# Side-chain changes in an antibody Fv against an HxlR-type protein

The target is an HxlR-type helix-turn-helix domain protein from Stappiaceae. The site addressed here spans helices, strands and loops, and mixes charged side chains with nonpolar patches.

Target sequence: MDTVRKSGPKLVKDVYGCHPGCAVEAALSLIDGKWKGVILFLLMEKEVMRFNEFQKALPDITQRILTAQLRSMEADGLIVRTVYPVVPPKVEYQLTDLGVSLSPVVKALARWGNENKTLWPKGFKRDSHLQQAG

Starting Fv: VH: QVQLVQSGAEVKKPGASVKVSCKGSGYTIEYRYTHWVRQAPGQRLEWIGEINPGLDKTKYNQKFKGRVTLTVDISASTAYMELSSLRSEDTAVYYCARAGSGGPRIFDIWGQGTLVTVSS VL: DVVMTQSPLSLPVTPGEPASISCRSSQSFLSDDSDQRLNWYLQKPGQSPQLLIYGLSNRASGVPDRFSGSGSGTDFTLKISRVEAEDVGVYYCMQALHSPLTFGQGTKVEIK

Predicted starting complex, target first:
């Protein structure tokens, strides 16, 4: 995929091939969508989780969607998947060092969200698990 | 290569405090749990507590609550354990250990230990 | 606190023979969400402890396959299939499920 460089004379194109907000765009691309930021928050709180524990905490996520989210996050280096060689096999997820480094970002999102509850999307109040930031 | 190097042995009087340092190299100390464990002469290992600055989490064995403080100086890559109001039964070798792969409470690398002797 | 009880406390061995160390917890690890939180450490003479087994049965990096861990519920076992001279030291089990984390008394393995 081609990297788009802005031709604006002073958008730091000598350092980056992108617009001035590219750092924010890149960070958001790692945690975008409905679920990745929430999964990171859960792992910050619970530290180690199995697949069914995510389902219990996030009852609206389908198994297919959760699998895709975890696979994507593992590929991006945010989480690590550990398989215990027992019968039946047990699989656990935890944050990598890179994933832990996002903790201040995720906490800031949660703090801002809690301070602005009147702006929450319709339907968020059906499940109160996400209302307990921190 | 991952290493934890602790400060040297200390001799203290009852009622004093001790602060043991644990310098980590080969990894980013900010993003991992550092655990503290002690071993009194002839006794089993005893967990003191854990700290992860990146998650802003610290937890203490209740036995030591009120007397122990865990901190990390991120810029110096050094964890500290301070134990106050020392008693003779606090005489022990104090270890730091980091959490490794597989979980936050799996101690894959240990410091060399710091002997703290509490005597009058 | 979860009490971890090891047996035997002293285990004299002959090189080449198997060894087995038992660890029992005062609380069951029967929950399928958390029953893999048992670790084993070896403290060789004059050294810091070193990780042998984590999560019940996973060998740490560099640990030979003669070491194996097993168990369930309240009963856990570390086995050494063929003891070598460098295996002497004190073996500790540790539960990492409940706070505070707790260790067994240790099993001192010595050459006869």
């Amino acid at each position: 995929m081609d990297t788009v460089r802005k031709s604006g004379p002073k958008l730091v194109k000598d350092v980056y091939g992108c617009h001035p907000g590219c750092a924010v765009e890149a960070a958001l691309s790692l945690i975008d969508g409905k679920w990745k930021g929430v999964i990171l928050f859960l792992l910050m709180e619970k530290e180690v989780m199995r697949f069914n524990e995510f389902q219990k905490a996030l009852p609206d996520i389908t198994q297919r969607i959760l699998t895709a989210q975890l696979r994507s996050m593992e590929a991006d280096g945010l989480i690590v998947r550990t398989v215990y060689p027992v019968v039946p096999p047990k699989v656990e997820y935890q944050l990598t060092d890179l994933g832990v480094s996002l903790s201040p970002v995720v906490k800031a999102l949660a703090r801002w969200g809690n301070e602005n509850k009147t702006l929450w999307p319709k339907g968020f109040k059906r499940d109160s698990h996400l209302q307990q930031a921190g | 290569q991952v290493q934890l190097v602790q400060s040297g042995a200390e001799v203290k009087k009852p009622g004093a405090s001790v602060k043991v340092s644990c310098k980590g190299s080969g990894y980013t100390i900010e993003y991992r749990y550092t655990h503290w464990v002690r071993q009194a002469p002839g006794q089993r290992l005893e967990w003191i507590g854990e700290i992860n600055p990146g998650l802003d989490k610290t937890k203490y064995n209740q036995k030591f609550k009120g007397r122990v403080t865990l901190t990390v100086d991120i810029s110096a890559s050094t964890a500290y354990m301070e134990l106050s109001s020392l008693r003779s039964e606090d005489t022990a070798v104090y270890y730091c250990a980091r959490a490794g792969s597989g979980g936050p409470r799996i101690f894959d690398i240990w410091g060399q230990g710091t002997l703290v002797t509490v005597s009058s | 606190d979860v009490v971890m009880t090891q047996s035997p406390l002293s285990l004299p061995v002959t090189p080449g023979e198997p060894a087995s160390i038992s660890c029992r917890s005062s609380q069951s690890f029967l929950s399928d969400d958390s029953d893999q939180r048992l670790n084993w450490y070896l403290q060789k003479p004059g050294q810091s402890p070193q990780l042998l087994i984590y999560g019940l049965s996973n060998r740490a990096s560099g640990v030979p396959d003669r070491f194996s861990g097993s168990g369930s519920g309240t009963d856990f076992t570390l086995k050494i299939s063929r003891v070598e001279a460098e295996d002497v030291g004190v073996y500790y089990c540790m539960q990492a499920l409940h706070s505070p984390l707790t260790f067994g008394q240790g099993t001192k393995v010595e050459i006869k």

All structures and binding outcomes described here were predicted by computation, and none was measured experimentally. Numbering is sequential along each chain. Antibody residues are marked heavy or light, and each variant was built on and compared with the current lead, initially the starting Fv.

## Heavy Tyr33Lys and light Asp33Thr

Heavy Tyr33Lys with light Asp33Thr was predicted to bind far worse. In CDR-H1, heavy Tyr33 had lain against target Glu47 and hydrogen-bonded to it, while light Asp33 in CDR-L1 sat near the like-charged target Glu53. The variant could not be placed reliably. Losing the ring may have outweighed any relief of repulsion.

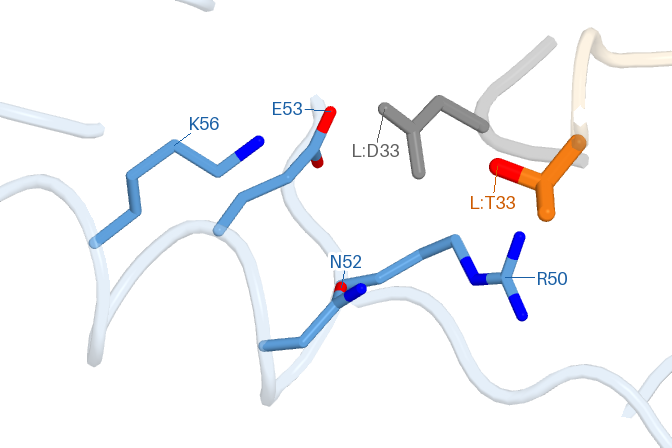
Light Asp33Thr laid onto the earlier pose near target Arg50 and Glu53, with the old side chain gray, the new one orange and target residues blue. These views use one predicted model apiece and draw its polar contacts as dashes; the text counts only contacts that most of the models share.

## Heavy Gly54Met and light Asp32Tyr

With heavy Gly54Met and light Asp32Tyr, predicted affinity decreased sharply. Both original residues had made backbone hydrogen bonds, heavy Gly54 in CDR-H2 with target Ser103, and light Asp32 with target Arg50 and Lys90. No dependable binding mode emerged, perhaps because bulkier side chains disturbed one or both close approaches.

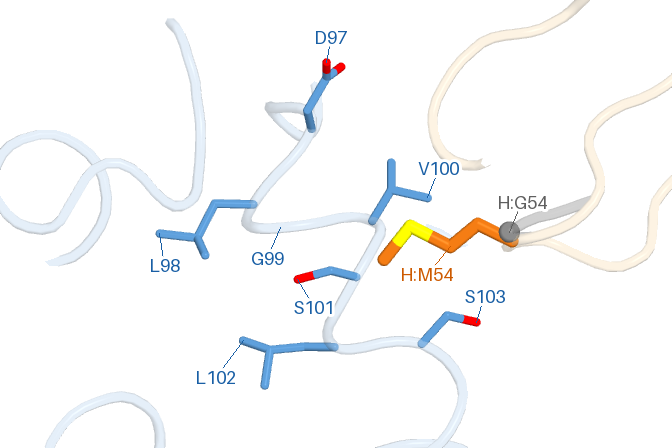
Heavy Gly54Met laid onto the earlier pose beside target Asp97 through Ser103.

## Heavy Arg32Gln and light Asp35Ser

Heavy Arg32Gln plus light Asp35Ser was expected to reduce affinity greatly. The neutral replacements removed salt bridges from heavy Arg32 to target Asp97 and from light Asp35 to target Lys90. The modelled complex became uncertain, and either loss could have contributed.

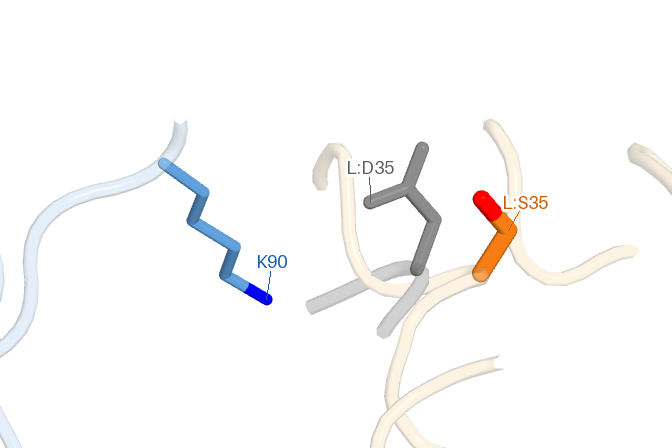
Light Asp35Ser beside target Lys90.

## Heavy Gly100Lys and light Asp35Ile

Heavy Gly100Lys with light Asp35Ile was predicted to bind better and became the current lead. Light position 35 traded its salt bridge for packing against target Tyr84, Lys90 and Glu92. Long charged side chains have hydrocarbon stems, which can join an aromatic ring in accommodating isoleucine.

Heavy position 100 in CDR-H3 had no persistent target contact before or after. Nearby, however, the backbone hydrogen bond of heavy Gly102 moved from target Tyr84 to Gln94, which heavy Gly103 also engaged. Either change could have driven the gain.

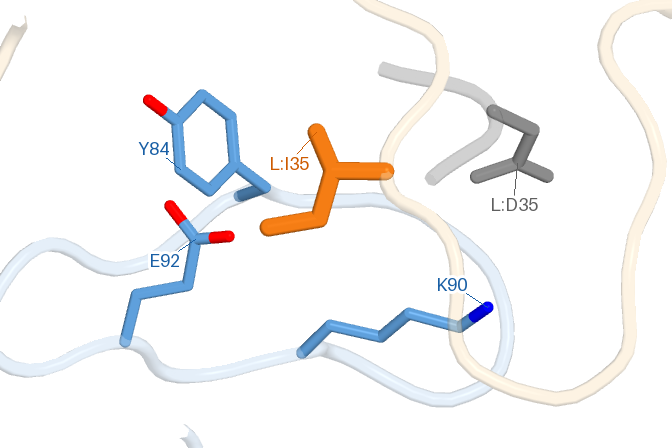
Light Asp35Ile among target Tyr84, Lys90 and Glu92, with the old binder laid onto the new pose.

## Heavy Arg32Glu

On its own, heavy Arg32Glu was predicted to be very harmful. The arginine had rested against target Asp97 in a salt bridge, whereas the variant had no well-defined placement. Setting one carboxylate opposite another probably turned attraction into repulsion.

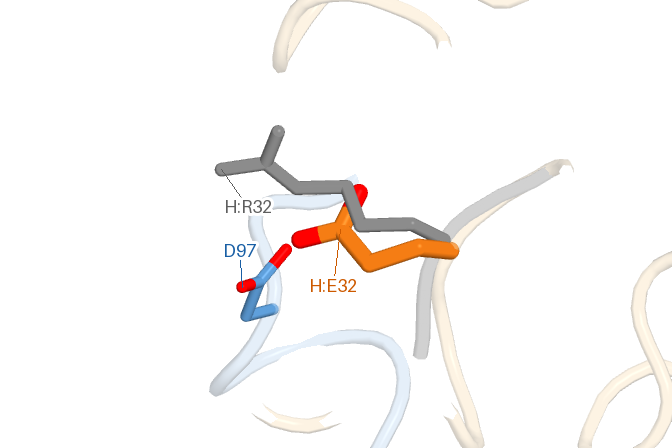
Heavy Arg32Glu laid onto the earlier pose beside target Asp97.

## Light Ile35Gln

Light Ile35Gln decreased predicted affinity. Where isoleucine had nestled against target Tyr84, Lys90 and Glu92, glutamine held no lasting contact. Hydrogen bonds from light Asp33 to target Arg50 and from light Asn58 to target Val83 also disappeared, suggesting that nonpolar packing helped seat the light chain.

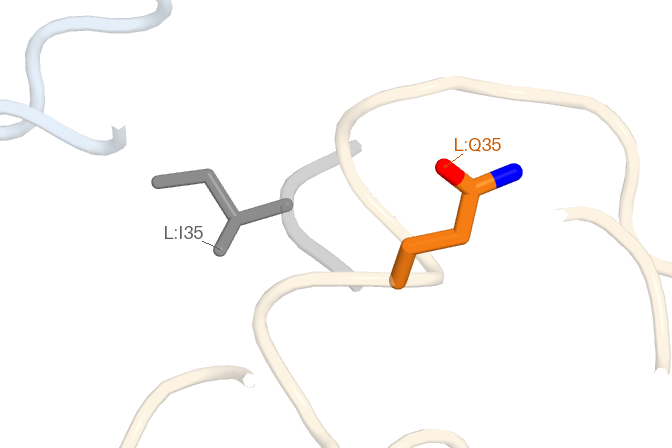
Light Ile35Gln with the old binder laid onto the new pose and no target residue near enough to draw.

## Light Ser34Glu/Ala60Phe

Light Ser34Glu/Ala60Phe was expected to enhance affinity, and both changes joined the current lead. Light position 34 kept its backbone hydrogen bond to target Lys90, and light position 60 in CDR-L2 made no stable contact in either form. A salt bridge that light Asp33 had by then formed with target Arg50 was lost. These contacts did not explain the improvement.

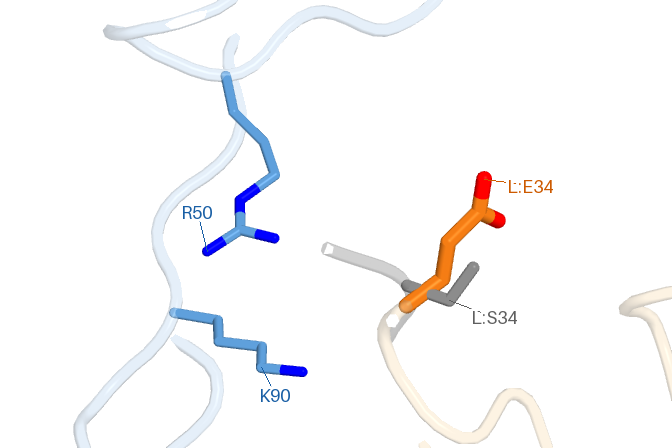
Light Ser34Glu near target Arg50 and Lys90.

## Light Ile35Lys

The light Ile35Lys variant was predicted to bind worse. Lysine gave up the packing against target Tyr84, Lys90 and Glu92 and formed no steady pairing with that glutamate. Although light Asp33 regained its salt bridge, the patch again seemed to prefer a branched nonpolar side chain.

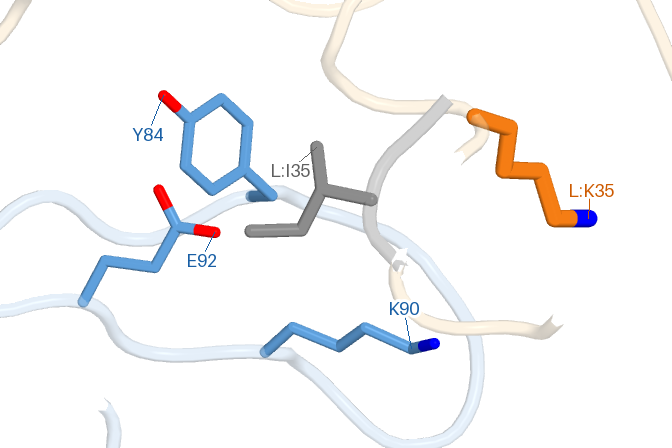
Light Ile35Lys beside target Tyr84, Lys90 and Glu92.

## Heavy Asn52Gln

Heavy Asn52Gln left predicted affinity about the same and was not kept. Both amides only grazed target Val100, so the extra methylene in this CDR-H2 residue apparently had little to gain or disturb.

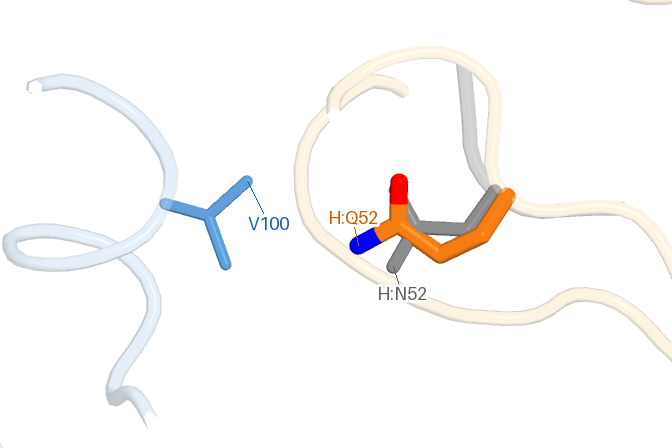
Heavy Asn52Gln near target Val100.

## Heavy Arg105Glu and light Asp33Tyr

Combining heavy Arg105Glu with light Asp33Tyr caused a large decrease in predicted affinity. Heavy Arg105 in CDR-H3 had formed a salt bridge with target Glu47, while light Asp33 only brushed target Arg50 and Lys90. The variant's position was unresolved. Charge reversal was a plausible cause, though the added tyrosine could not be excluded.

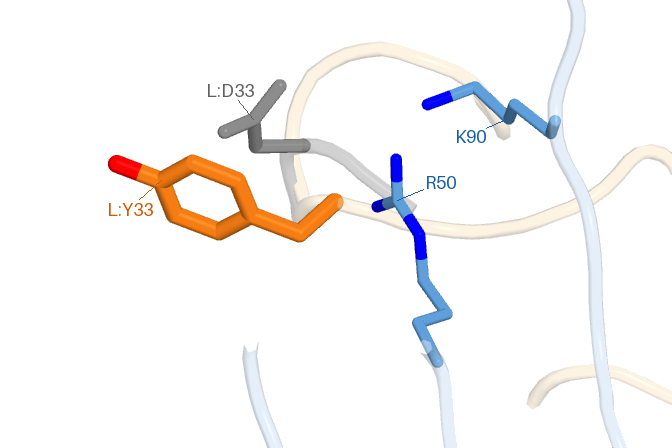
Light Asp33Tyr near target Arg50 and Lys90.

## Heavy Arg32Asn/Arg105Tyr

Heavy Arg32Asn/Arg105Tyr was predicted to be strongly harmful. The arginines had paired with target Asp97 and Glu47, respectively, and no convincing complex was modelled without them. Withdrawing positive charge from this acidic surface probably explained the result.

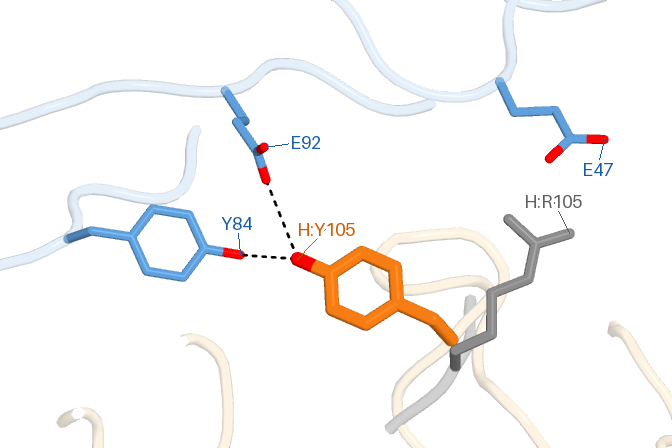
Heavy Arg105Tyr with target Glu47, Tyr84 and Glu92.

## Light Arg37Gly/Tyr54Asp

For light Arg37Gly/Tyr54Asp, predicted affinity decreased steeply. Light Arg37 had formed a salt bridge with target Glu92, and light Tyr54, a framework residue, had leaned on target Tyr84. Glycine and aspartate offered neither the positive charge nor the ring, which may be why no reliable arrangement emerged.

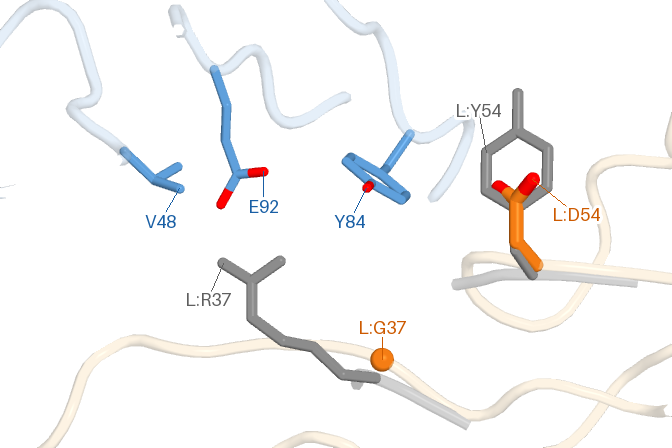
Light Arg37Gly/Tyr54Asp laid onto the earlier pose near target Val48, Tyr84 and Glu92.

## Heavy Gly103Arg and light Arg37Tyr

Heavy Gly103Arg with light Arg37Tyr was predicted to bind much worse. Heavy position 103 exchanged its backbone hydrogen bond to target Gln94 for packing and hydrogen bonding with target Thr82. Light Tyr37 hydrogen-bonded to target Glu92 in place of the salt bridge.

Elsewhere, heavy Ser101 gained hydrogen bonding to target Asp97, but heavy Tyr33 lost its packing and heavy Lys57 its salt bridge with target Glu47, and heavy Pro104 left target Val48. The new contacts apparently could not offset these losses.

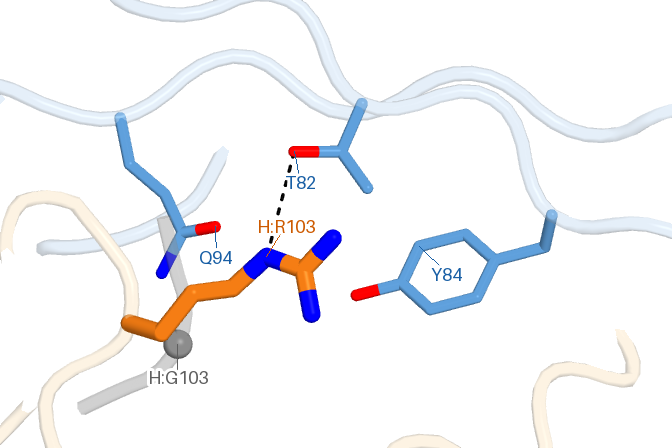
Heavy Gly103Arg near target Thr82, Tyr84 and Gln94.

## Heavy Pro104Tyr

Heavy Pro104Tyr increased predicted affinity and was carried forward. Proline had packed against target Val48. Tyrosine kept that contact and added packing and a hydrogen bond with target Glu47, its ring and hydroxyl plausibly suiting this partly nonpolar, partly acidic loop. Heavy Gly103 gained a backbone hydrogen bond to target Thr82, while heavy Gly102 lost its bond to target Gln94 and heavy Arg105 its salt bridge.

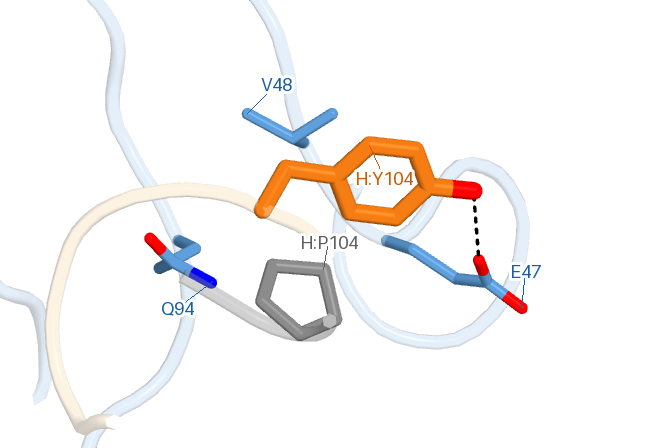
Heavy Pro104Tyr with target Glu47, Val48 and Gln94.

## What the target wants from a binder

The best design overall carried heavy Gly100Lys/Pro104Tyr and light Ser34Glu/Asp35Ile/Ala60Phe. It was predicted to bind far better than the starting Fv, with a confidently modelled interface.

Final Fv: VH: QVQLVQSGAEVKKPGASVKVSCKGSGYTIEYRYTHWVRQAPGQRLEWIGEINPGLDKTKYNQKFKGRVTLTVDISASTAYMELSSLRSEDTAVYYCARAKSGGYRIFDIWGQGTLVTVSS VL: DVVMTQSPLSLPVTPGEPASISCRSSQSFLSDDEIQRLNWYLQKPGQSPQLLIYGLSNRFSGVPDRFSGSGSGTDFTLKISRVEAEDVGVYYCMQALHSPLTFGQGTKVEIK

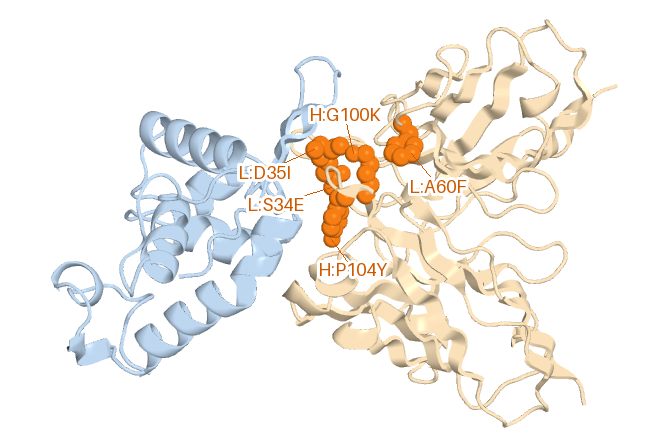
The final complex, with the target pale blue, the binder pale orange and changed side chains as orange spheres.

The predictions favored arginine at heavy 32 opposite target Asp97, nonpolar isoleucine at light 35 against target Tyr84, Lys90 and Glu92, and tyrosine at heavy 104 across target Glu47 and Val48. Single changes supported each preference.

Paired changes argued more tentatively for keeping aromatic rings at heavy 33 and light 54, glycines at heavy 54 and 103, and arginines at light 37 and heavy 105, although the latter's salt bridge appeared dispensable. Heavy Tyr31, Leu55 and Lys57 also carried the interface but were never varied.

The predictions disfavored acidic residues facing the target's carboxylates, long polar side chains at light 35 and, less certainly, added bulk where the antibody backbone met the target.